Researcher: The target is a GspH/FimT family protein from Pseudomonas aeruginosa, and the site is a patch of loops with neighbouring strands and helices.

The target sequence: MSRATRDSLTSHLMAARASSIQNGVIIEVCGSGDGSTCSEEWHLGWFSRNDRSQQILARHENTSRTDIHWRGFDKRLRYLPNGTSPTGNGRFFECKDDRIEWQLVLNRQGRLRVAGKSENKKLSYLCSRR

The starting nanobody: QVQLVESGGALVQPGGSLRLSCAASGFTFPIDVMRWYRQAPGKEREWVAGMDVIIGATSYEDSVKGRFTISRDDARNTVYLQMNSLKPEDTAVYYCNVYGPRDYWGQGTQVTVSS

Co-folded model of the target and the binder:
């Protein structure tokens, strides 16, 4: 279930980036509980939208309720028309029992990588609730 | 205790400059990203700038790019926001943020740009 959620998020982000490039627009990606309001509630779902027009491109409801977080420069992730992400030094990660199950690391060029087990172990403090 | 302390907010004229400081103390985990937010009266808190303190990468909100510069004191967990060419729309309470096991916020420092 958590791998399926990670893969869905990966696909959503790749599609958002492709859209920003193809259409020459800024695309925002936000966590959201209602699919239209930008929030930090990634565990409930996420959506992508055109920044200027506010048109929603895609939505995903996180029905598995995996505990997903985004840690970056802003609560939103934005793709520019050239495919870069100015807030892209950041990471998505899933917390389970105070440990990271997986991470997707986004760089400023808008590229994603899956973090290895050692990196996940080192950063598991991000899942502490103290 | 974990603390973030902002300082340097003041009343300035349009076109003026200010330097804000954010000092972090009491953290028991590595700090990897420090951020500046601001909140104008009647508006939502908005992101202004951020720094990945490990690699020194920075990013800025479009309306402040070229006018604001975030920097770091490597010897201390202190981040600065140099604000140049200030405009009335920059008037806000400025907050420092550190992202760890949860979000940590300072109390804020008031910046007022008035003509």
């Amino acid at each position: 279930m958590s791998r399926a959620t990670r893969d869905s998020l990966t696909s959503h982000l790749m599609a958002a980036r492709a859209s920003s490039i193809q259409n020459g627009v800024i695309i925002e990606v936000c966590g959201s509980g209602d699919g239209s309001t930008c929030s930090e509630e990634w565990h409930l779902g996420w959506f992508s939208r055109n920044d200027r027009s506010q048109q929603i491109l895609a939505r995903h409801e996180n029905t598995s309720r995996t505990d997903i977080h985004w840690r970056g420069f802003d609560k939103r992730l934005r793709y520019l028309p050239n495919g870069t992400s100015p807030t892209g030094n950041g990471r998505f990660f899933e917390c389970k029992d105070d440990r990271i199950e997986w991470q997707l690391v986004l760089n400023r060029q808008g590229r994603l990588r899956v973090a290895g087990k050692s990196e996940n172990k080192k950063l598991s403090y991000l899942c502490s609730r103290r | 205790q974990v603390q973030l302390v902002e300082s340097g907010g003041a009343l300035v004229q349009p076109g003026g400059s200010l330097r804000l400081s954010c000092a972090a103390s009491g953290f028991t985990f590595p700090i990897d990203v420090m951020r500046w937010y601001r909140q104008a009266p009647g508006k939502e808190r908005e992101w202004v700038a951020g720094m990945d303190v490990i690699i020194g990468a920075t990013s800025y909100e479009d309306s402040v790019k070229g006018r604001f510069t975030i920097s770091r004191d490597d010897a201390r967990n202190t981040v600065y926001l140099q604000m140049n060419s200030l405009k009335p729309e920059d008037t806000a309470v400025y907050y420092c943020n550190v992202y760890g096991p949860r979000d940590y916020w300072g109390q804020g420092t008031q910046v007022t740009v008035s003509s």

Modeller: Every structure and outcome here is computed, reflecting a prediction of the interface and not a measurement. Residues are numbered sequentially along each chain, without an antibody scheme.

Researcher: Round one pairs R35Y with Y99W. The binder's Arg35, in CDR1, hydrogen-bonds to the backbone of target Gly72 and rests against Phe73. Its Tyr99, in CDR3, lies against target Arg71 and bonds to it through its own backbone. Does the pair improve or worsen binding?

Modeller: It worsens predicted binding. The variant has no reliable placement on the target, and the two mutations' effects cannot be separated.

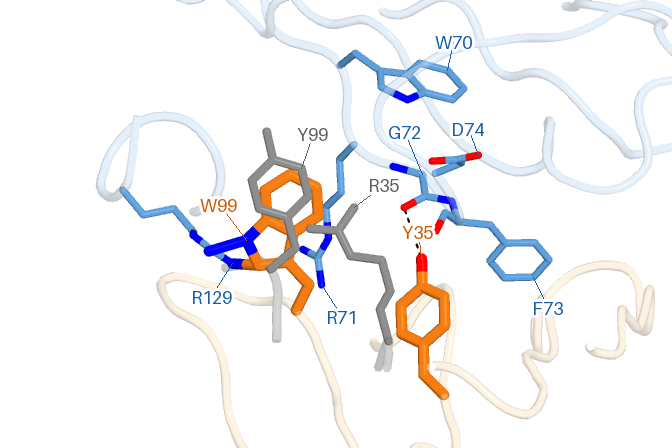
R35Y and Y99W near target Arg71, Gly72 and Phe73, with old side chains gray, new ones orange and target residues blue. Here and below, any dashes link polar atoms that lie close in one sampled model; a bond that most other predictions lack is treated as absent in the text.

Researcher: In CDR2, the binder's Ser59 touches target Phe73 and hydrogen-bonds to the backbone of Pro86. Does binding rise after S59Y?

Modeller: No, it is predicted to fall, and the binding geometry becomes uncertain. Tyrosine is probably too long to put its hydroxyl where serine does.

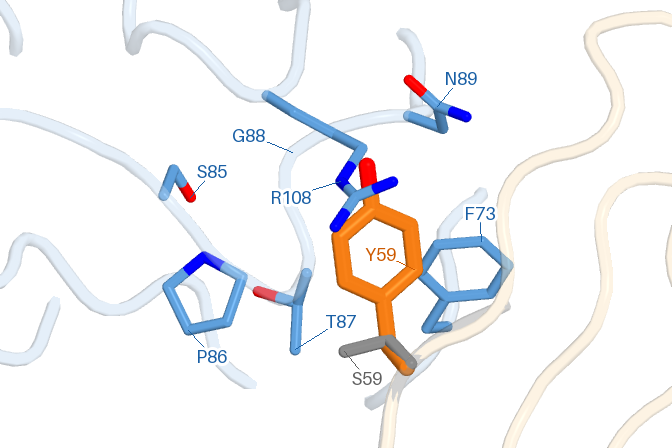
S59Y overlaid on the parent's pose, near target Phe73, Pro86 and Arg108.

Researcher: The binder's Gly50, in CDR2, only grazes target Phe73. How does G50M change affinity when combined with Y99W, at the contact with target Arg71?

Modeller: The prediction is that it lowers it, with no dependable pose. Methionine may crowd the target's ring, although either mutation could be responsible.

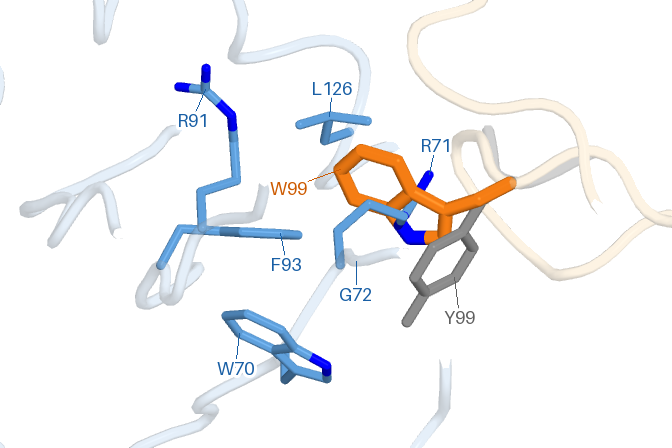
Y99W overlaid on the parent's pose, near target Trp70, Arg71 and Arg91.

Researcher: G50Q with S59G changes both that glycine beside target Phe73 and the serine bonded to target Pro86. Might this variant bind more poorly?

Modeller: Yes, poorer binding is expected, and its contacts are unresolved. Glutamine adds bulk while glycine removes a hydroxyl, and either could matter.

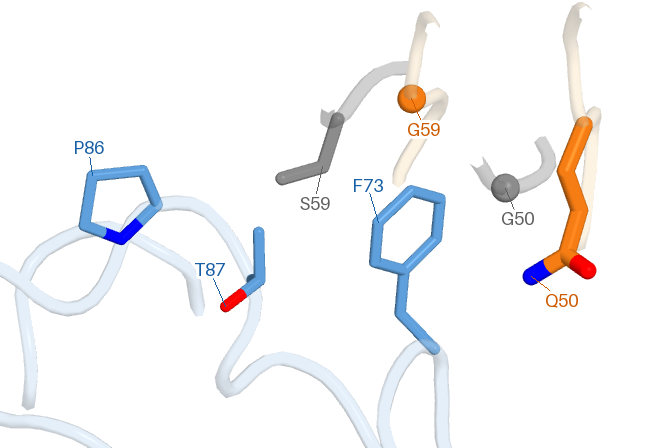
G50Q and S59G beside target Phe73, Pro86 and Thr87.

Researcher: R35Q alone replaces the arginine that meets target Gly72 and Phe73. How does it compare with the parent, our best design so far?

Modeller: It binds worse in the prediction, without a convincing placement. Glutamine can donate hydrogen bonds, but may lack the reach or charge that suits this target loop.

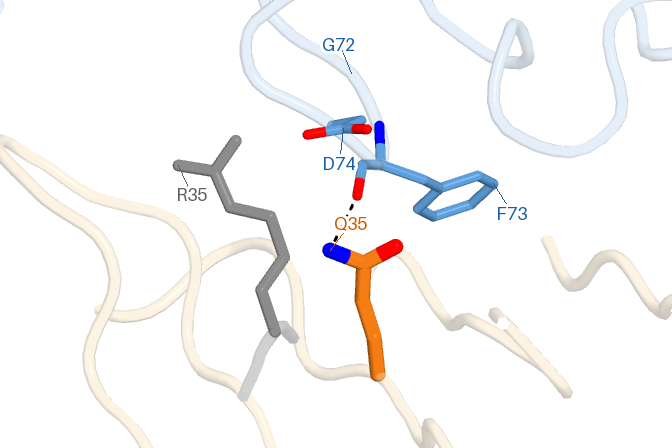
R35Q beside target Gly72, Phe73 and Asp74.

Researcher: Does R35Y by itself, at that same contact with target Gly72 and Phe73, lose or gain affinity?

Modeller: It loses predicted affinity, again with no trustworthy pose. Neither an amide nor an aromatic ring substitutes, suggesting that arginine's long, charged side chain matters. This mutation could account for round one without Y99W.

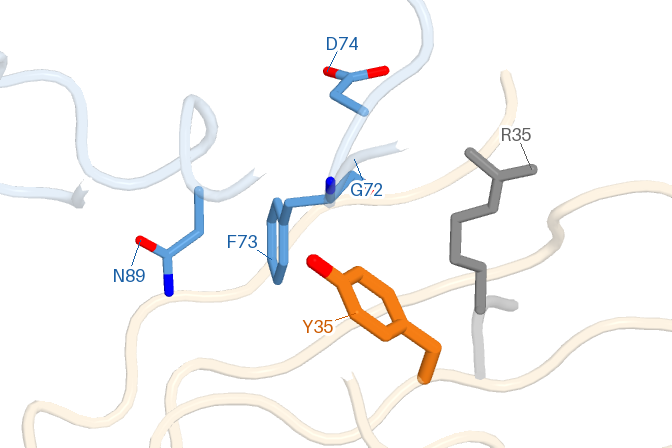
R35Y beside target Gly72, Phe73, Asp74 and Asn89.

Researcher: G50W with Y99W puts tryptophans where the binder brushes target Phe73 and leans on Arg71. Does that improve or worsen binding?

Modeller: It worsens modelled binding, leaving no clear arrangement to inspect. Crowding at binder position 50 is plausible, but the effect of Y99W remains unknown.

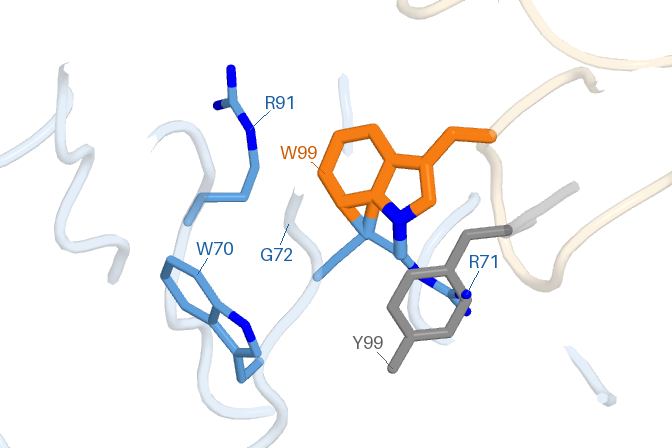
Y99W near target Trp70, Arg71, Gly72 and Arg91.

Researcher: The binder's Arg102, in CDR3, has no consistent target contact. Does binding rise after R102G?

Modeller: No, predicted binding stays about flat. The glycine just brushes target Arg129, so the lost side chain seems to contribute little in this parent. The mutation is not kept.

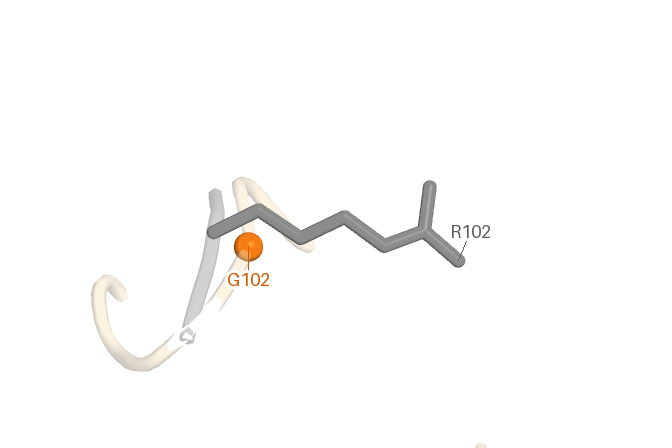
R102G with the parent overlaid on the variant's pose and no target residue close enough to draw.

Researcher: How does G50V alone, at the glancing contact with target Phe73, change affinity?

Modeller: It lowers computed affinity, and no credible pose emerges. Every variant with a side chain here fares worse, and this one isolates the position. Glycine probably leaves room for the target's ring. The starting design remains the parent.

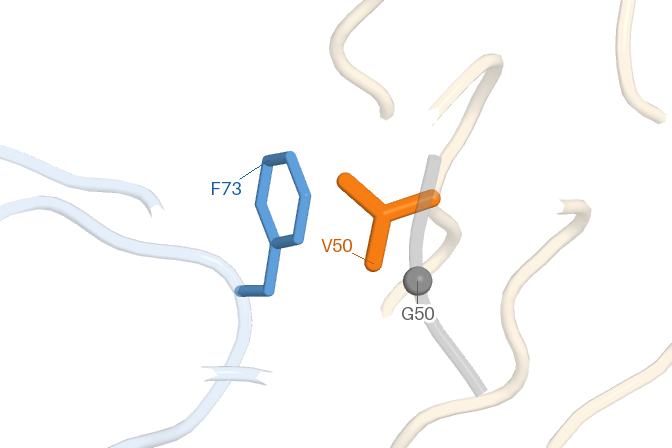
G50V beside target Phe73.

Researcher: The binder's Phe29, in CDR1, sits against target Tyr125, while its Ala57, in CDR2, skims target Phe73 and Asn89. Might F29Y with A57S bind more poorly?

Modeller: No, it is expected to bind better, and becomes the parent. Binder Tyr29 lies against target Arg129, and binder Ser57 lightly touches target Phe73. Elsewhere, the binder's Arg35 and Tyr37 gain hydrogen bonds to the backbones of target Phe73 and Lys75 respectively, and its Pro101 meets target Arg130. The added hydroxyls may favor a different seating, but neither mutation earns the credit alone.

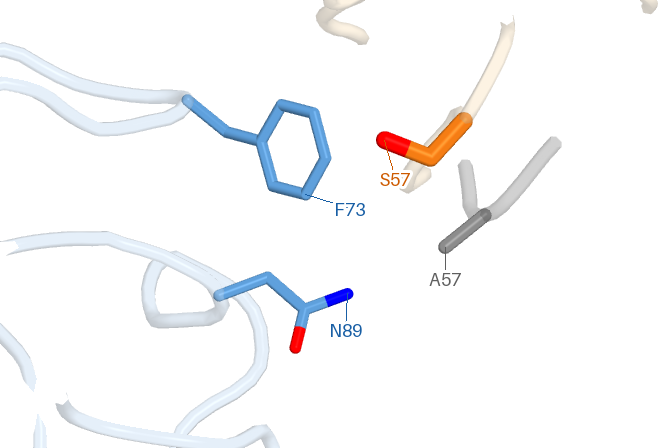
A57S beside target Phe73 and Asn89.

Researcher: The binder's Ile55, in CDR2, makes no lasting target contact. Following I55E, how does it compare with the new parent?

Modeller: It is predicted to bind better, so I55E is carried forward. The glutamate has no steady partner either, though binder Tyr99 gains contact with target Trp70. A negative charge may suit this arginine-rich site, but no direct contact explains the gain.

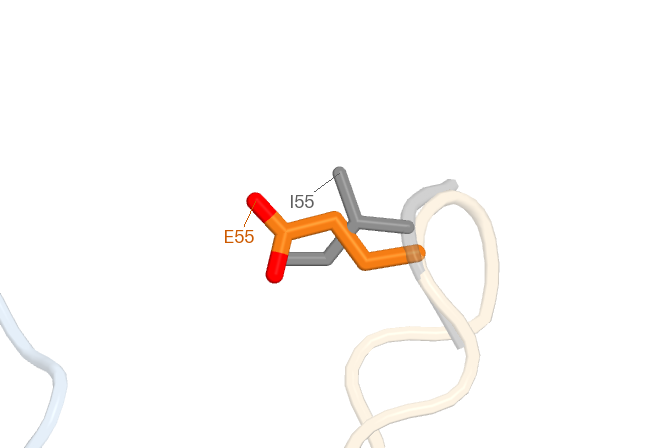
I55E, with no target residue close enough to draw.

Researcher: Binder Arg102 still lacks a regular target contact. Does R102G lose or gain affinity in this parent?

Modeller: It loses a great deal of predicted affinity and is dropped. The glycine makes no stable contact. Binder Tyr37 loses its bond to target Lys75, and binder Tyr99 leaves target Trp70. Meanwhile, the binder's Glu55 gains a salt bridge to target Arg91, and its Ser57 a hydrogen bond to target Asn89. These exchanges don't readily explain so large a fall. Since the mutation is about neutral in the starting design, any effect on CDR3 shape seems to depend on the surrounding sequence.

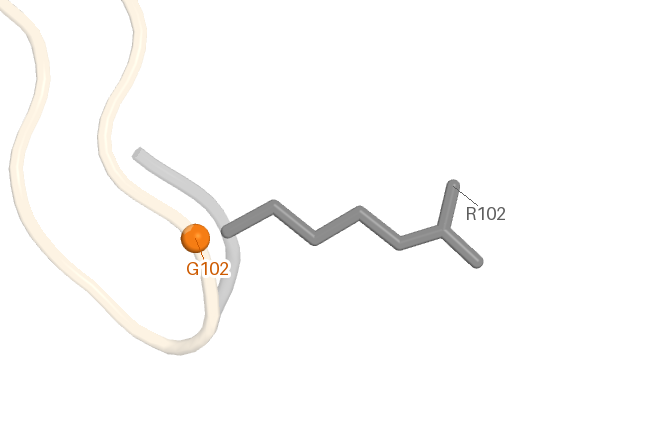
R102G, with no target residue near enough to show.

Researcher: In CDR3, binder Tyr99 rests on target Trp70 and Arg71, while binder Gly100 has no steady contact. Does Y99L with G100S improve or worsen binding?

Modeller: It worsens predicted binding, so the parent stays. The leucine keeps only target Arg71, and the serine finds no partner. The binder gains contacts with target Phe73, Pro86 and Asn89, but its Arg35 leaves target Asp74, and its Tyr37 and Asp103 lose a hydrogen bond and a salt bridge with target Lys75. Losing either the aromatic ring or glycine's flexibility could be the cause.

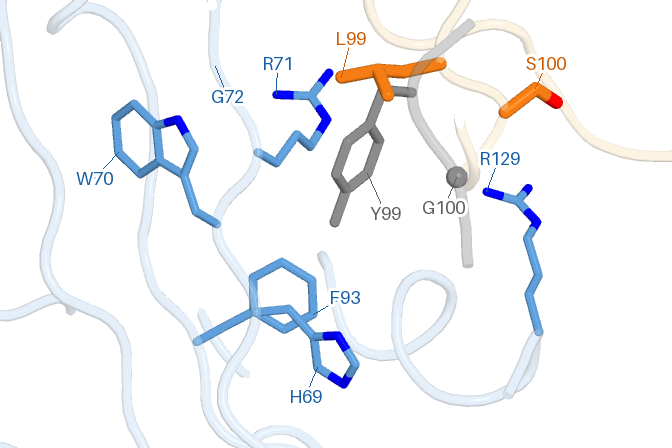
Y99L and G100S near target Trp70, Arg71 and Arg129.

Researcher: The binder's Val53, in CDR2, has no persistent target contact. Does binding rise after V53L?

Modeller: Yes, modelled binding rises, making this the parent. The leucine has no steady contact itself, but the binder's Pro30, Asp32 and Val33 now meet target Tyr125, Leu126 and Gly72 respectively. Binder Tyr37 loses its bond to target Lys75, binder Asp52 its salt bridge to target Arg71, and binder Tyr99 its contact with target Trp70. The benefit may be indirect, through a closer fit of CDR1.

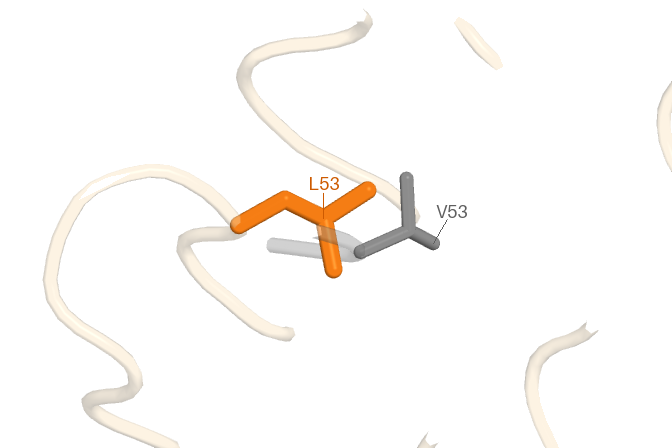
V53L, with no target residue within drawing range.

Researcher: The binder's Asp32, in CDR1, forms a salt bridge with target Arg71 and nestles against both it and Leu126. How does D32E change affinity?

Modeller: It lowers predicted affinity sharply and is not kept. The glutamate pairs with target Arg91 instead. Binder Tyr29 moves from target Arg129 to Tyr125, binder Val33 leaves target Gly72, and binder Arg35 loses a salt bridge with target Glu40. The binder's Tyr99 meets target Arg71, while its Asp103 approaches the like-charged target Glu40. Charge is conserved, so one extra methylene appears enough to shift the interface.

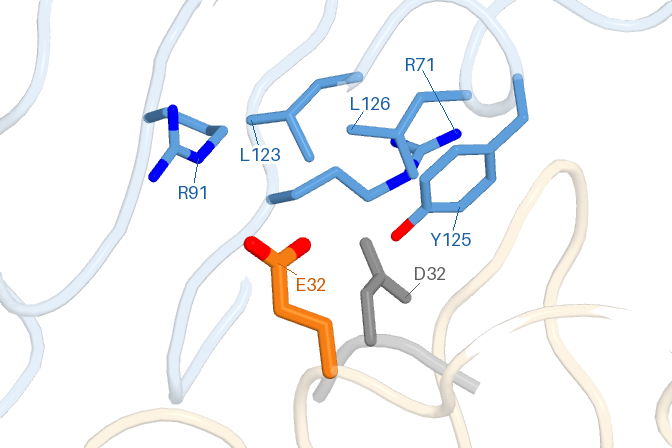
D32E near target Arg71, Arg91, Tyr125 and Leu126.

Researcher: Which design is best overall?

Modeller: The one carrying F29Y, V53L, I55E and A57S, which is predicted to bind far better than the start, with a confidently modelled interface.

Its sequence: QVQLVESGGALVQPGGSLRLSCAASGFTYPIDVMRWYRQAPGKEREWVAGMDLIEGSTSYEDSVKGRFTISRDDARNTVYLQMNSLKPEDTAVYYCNVYGPRDYWGQGTQVTVSS

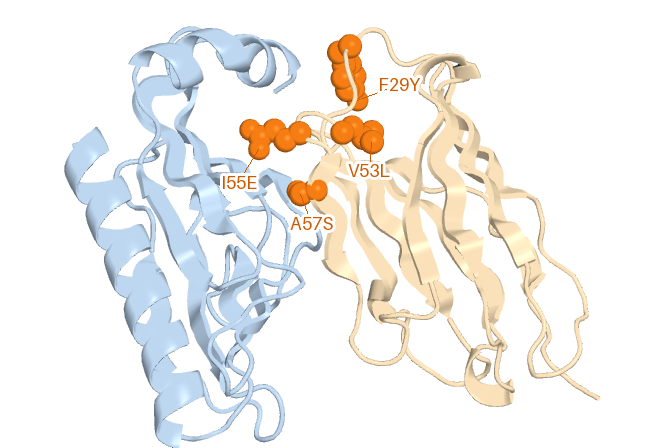
The whole final complex, with the target pale blue, the binder pale orange and the side chains changed from the start as orange spheres.

Researcher: What does this target want from a binder?

Modeller: The predictions favor surrounding target Phe73 with the binder's Val33, Arg35, Asp52, Ser59 and aromatic framework Trp47, while its Tyr37 hydrogen-bonds to target Asp74. They prefer arginine at binder position 35, reaching the target's loop backbone and Glu40, glycine at 50, and a small serine at 59 for the backbone of target Pro86.

Around that core, they favor a short aspartate at binder position 32 for target Arg71, with the rings of binder Tyr29, Pro30 and Pro101 against the target's Tyr125, Arg129 and Arg130 patch. In the best design, binder Glu55 pairs with target Arg91 despite nearby Glu119, binder Ser57 bonds to target Asn89, and binder Leu53 seems to help indirectly.

On the binder, the predictions argue against adding bulk at 50 or 59, replacing Arg35, lengthening Asp32, or combining Y99L with G100S. They also favor keeping Arg102, since a residue without a steady target contact is not necessarily free to change.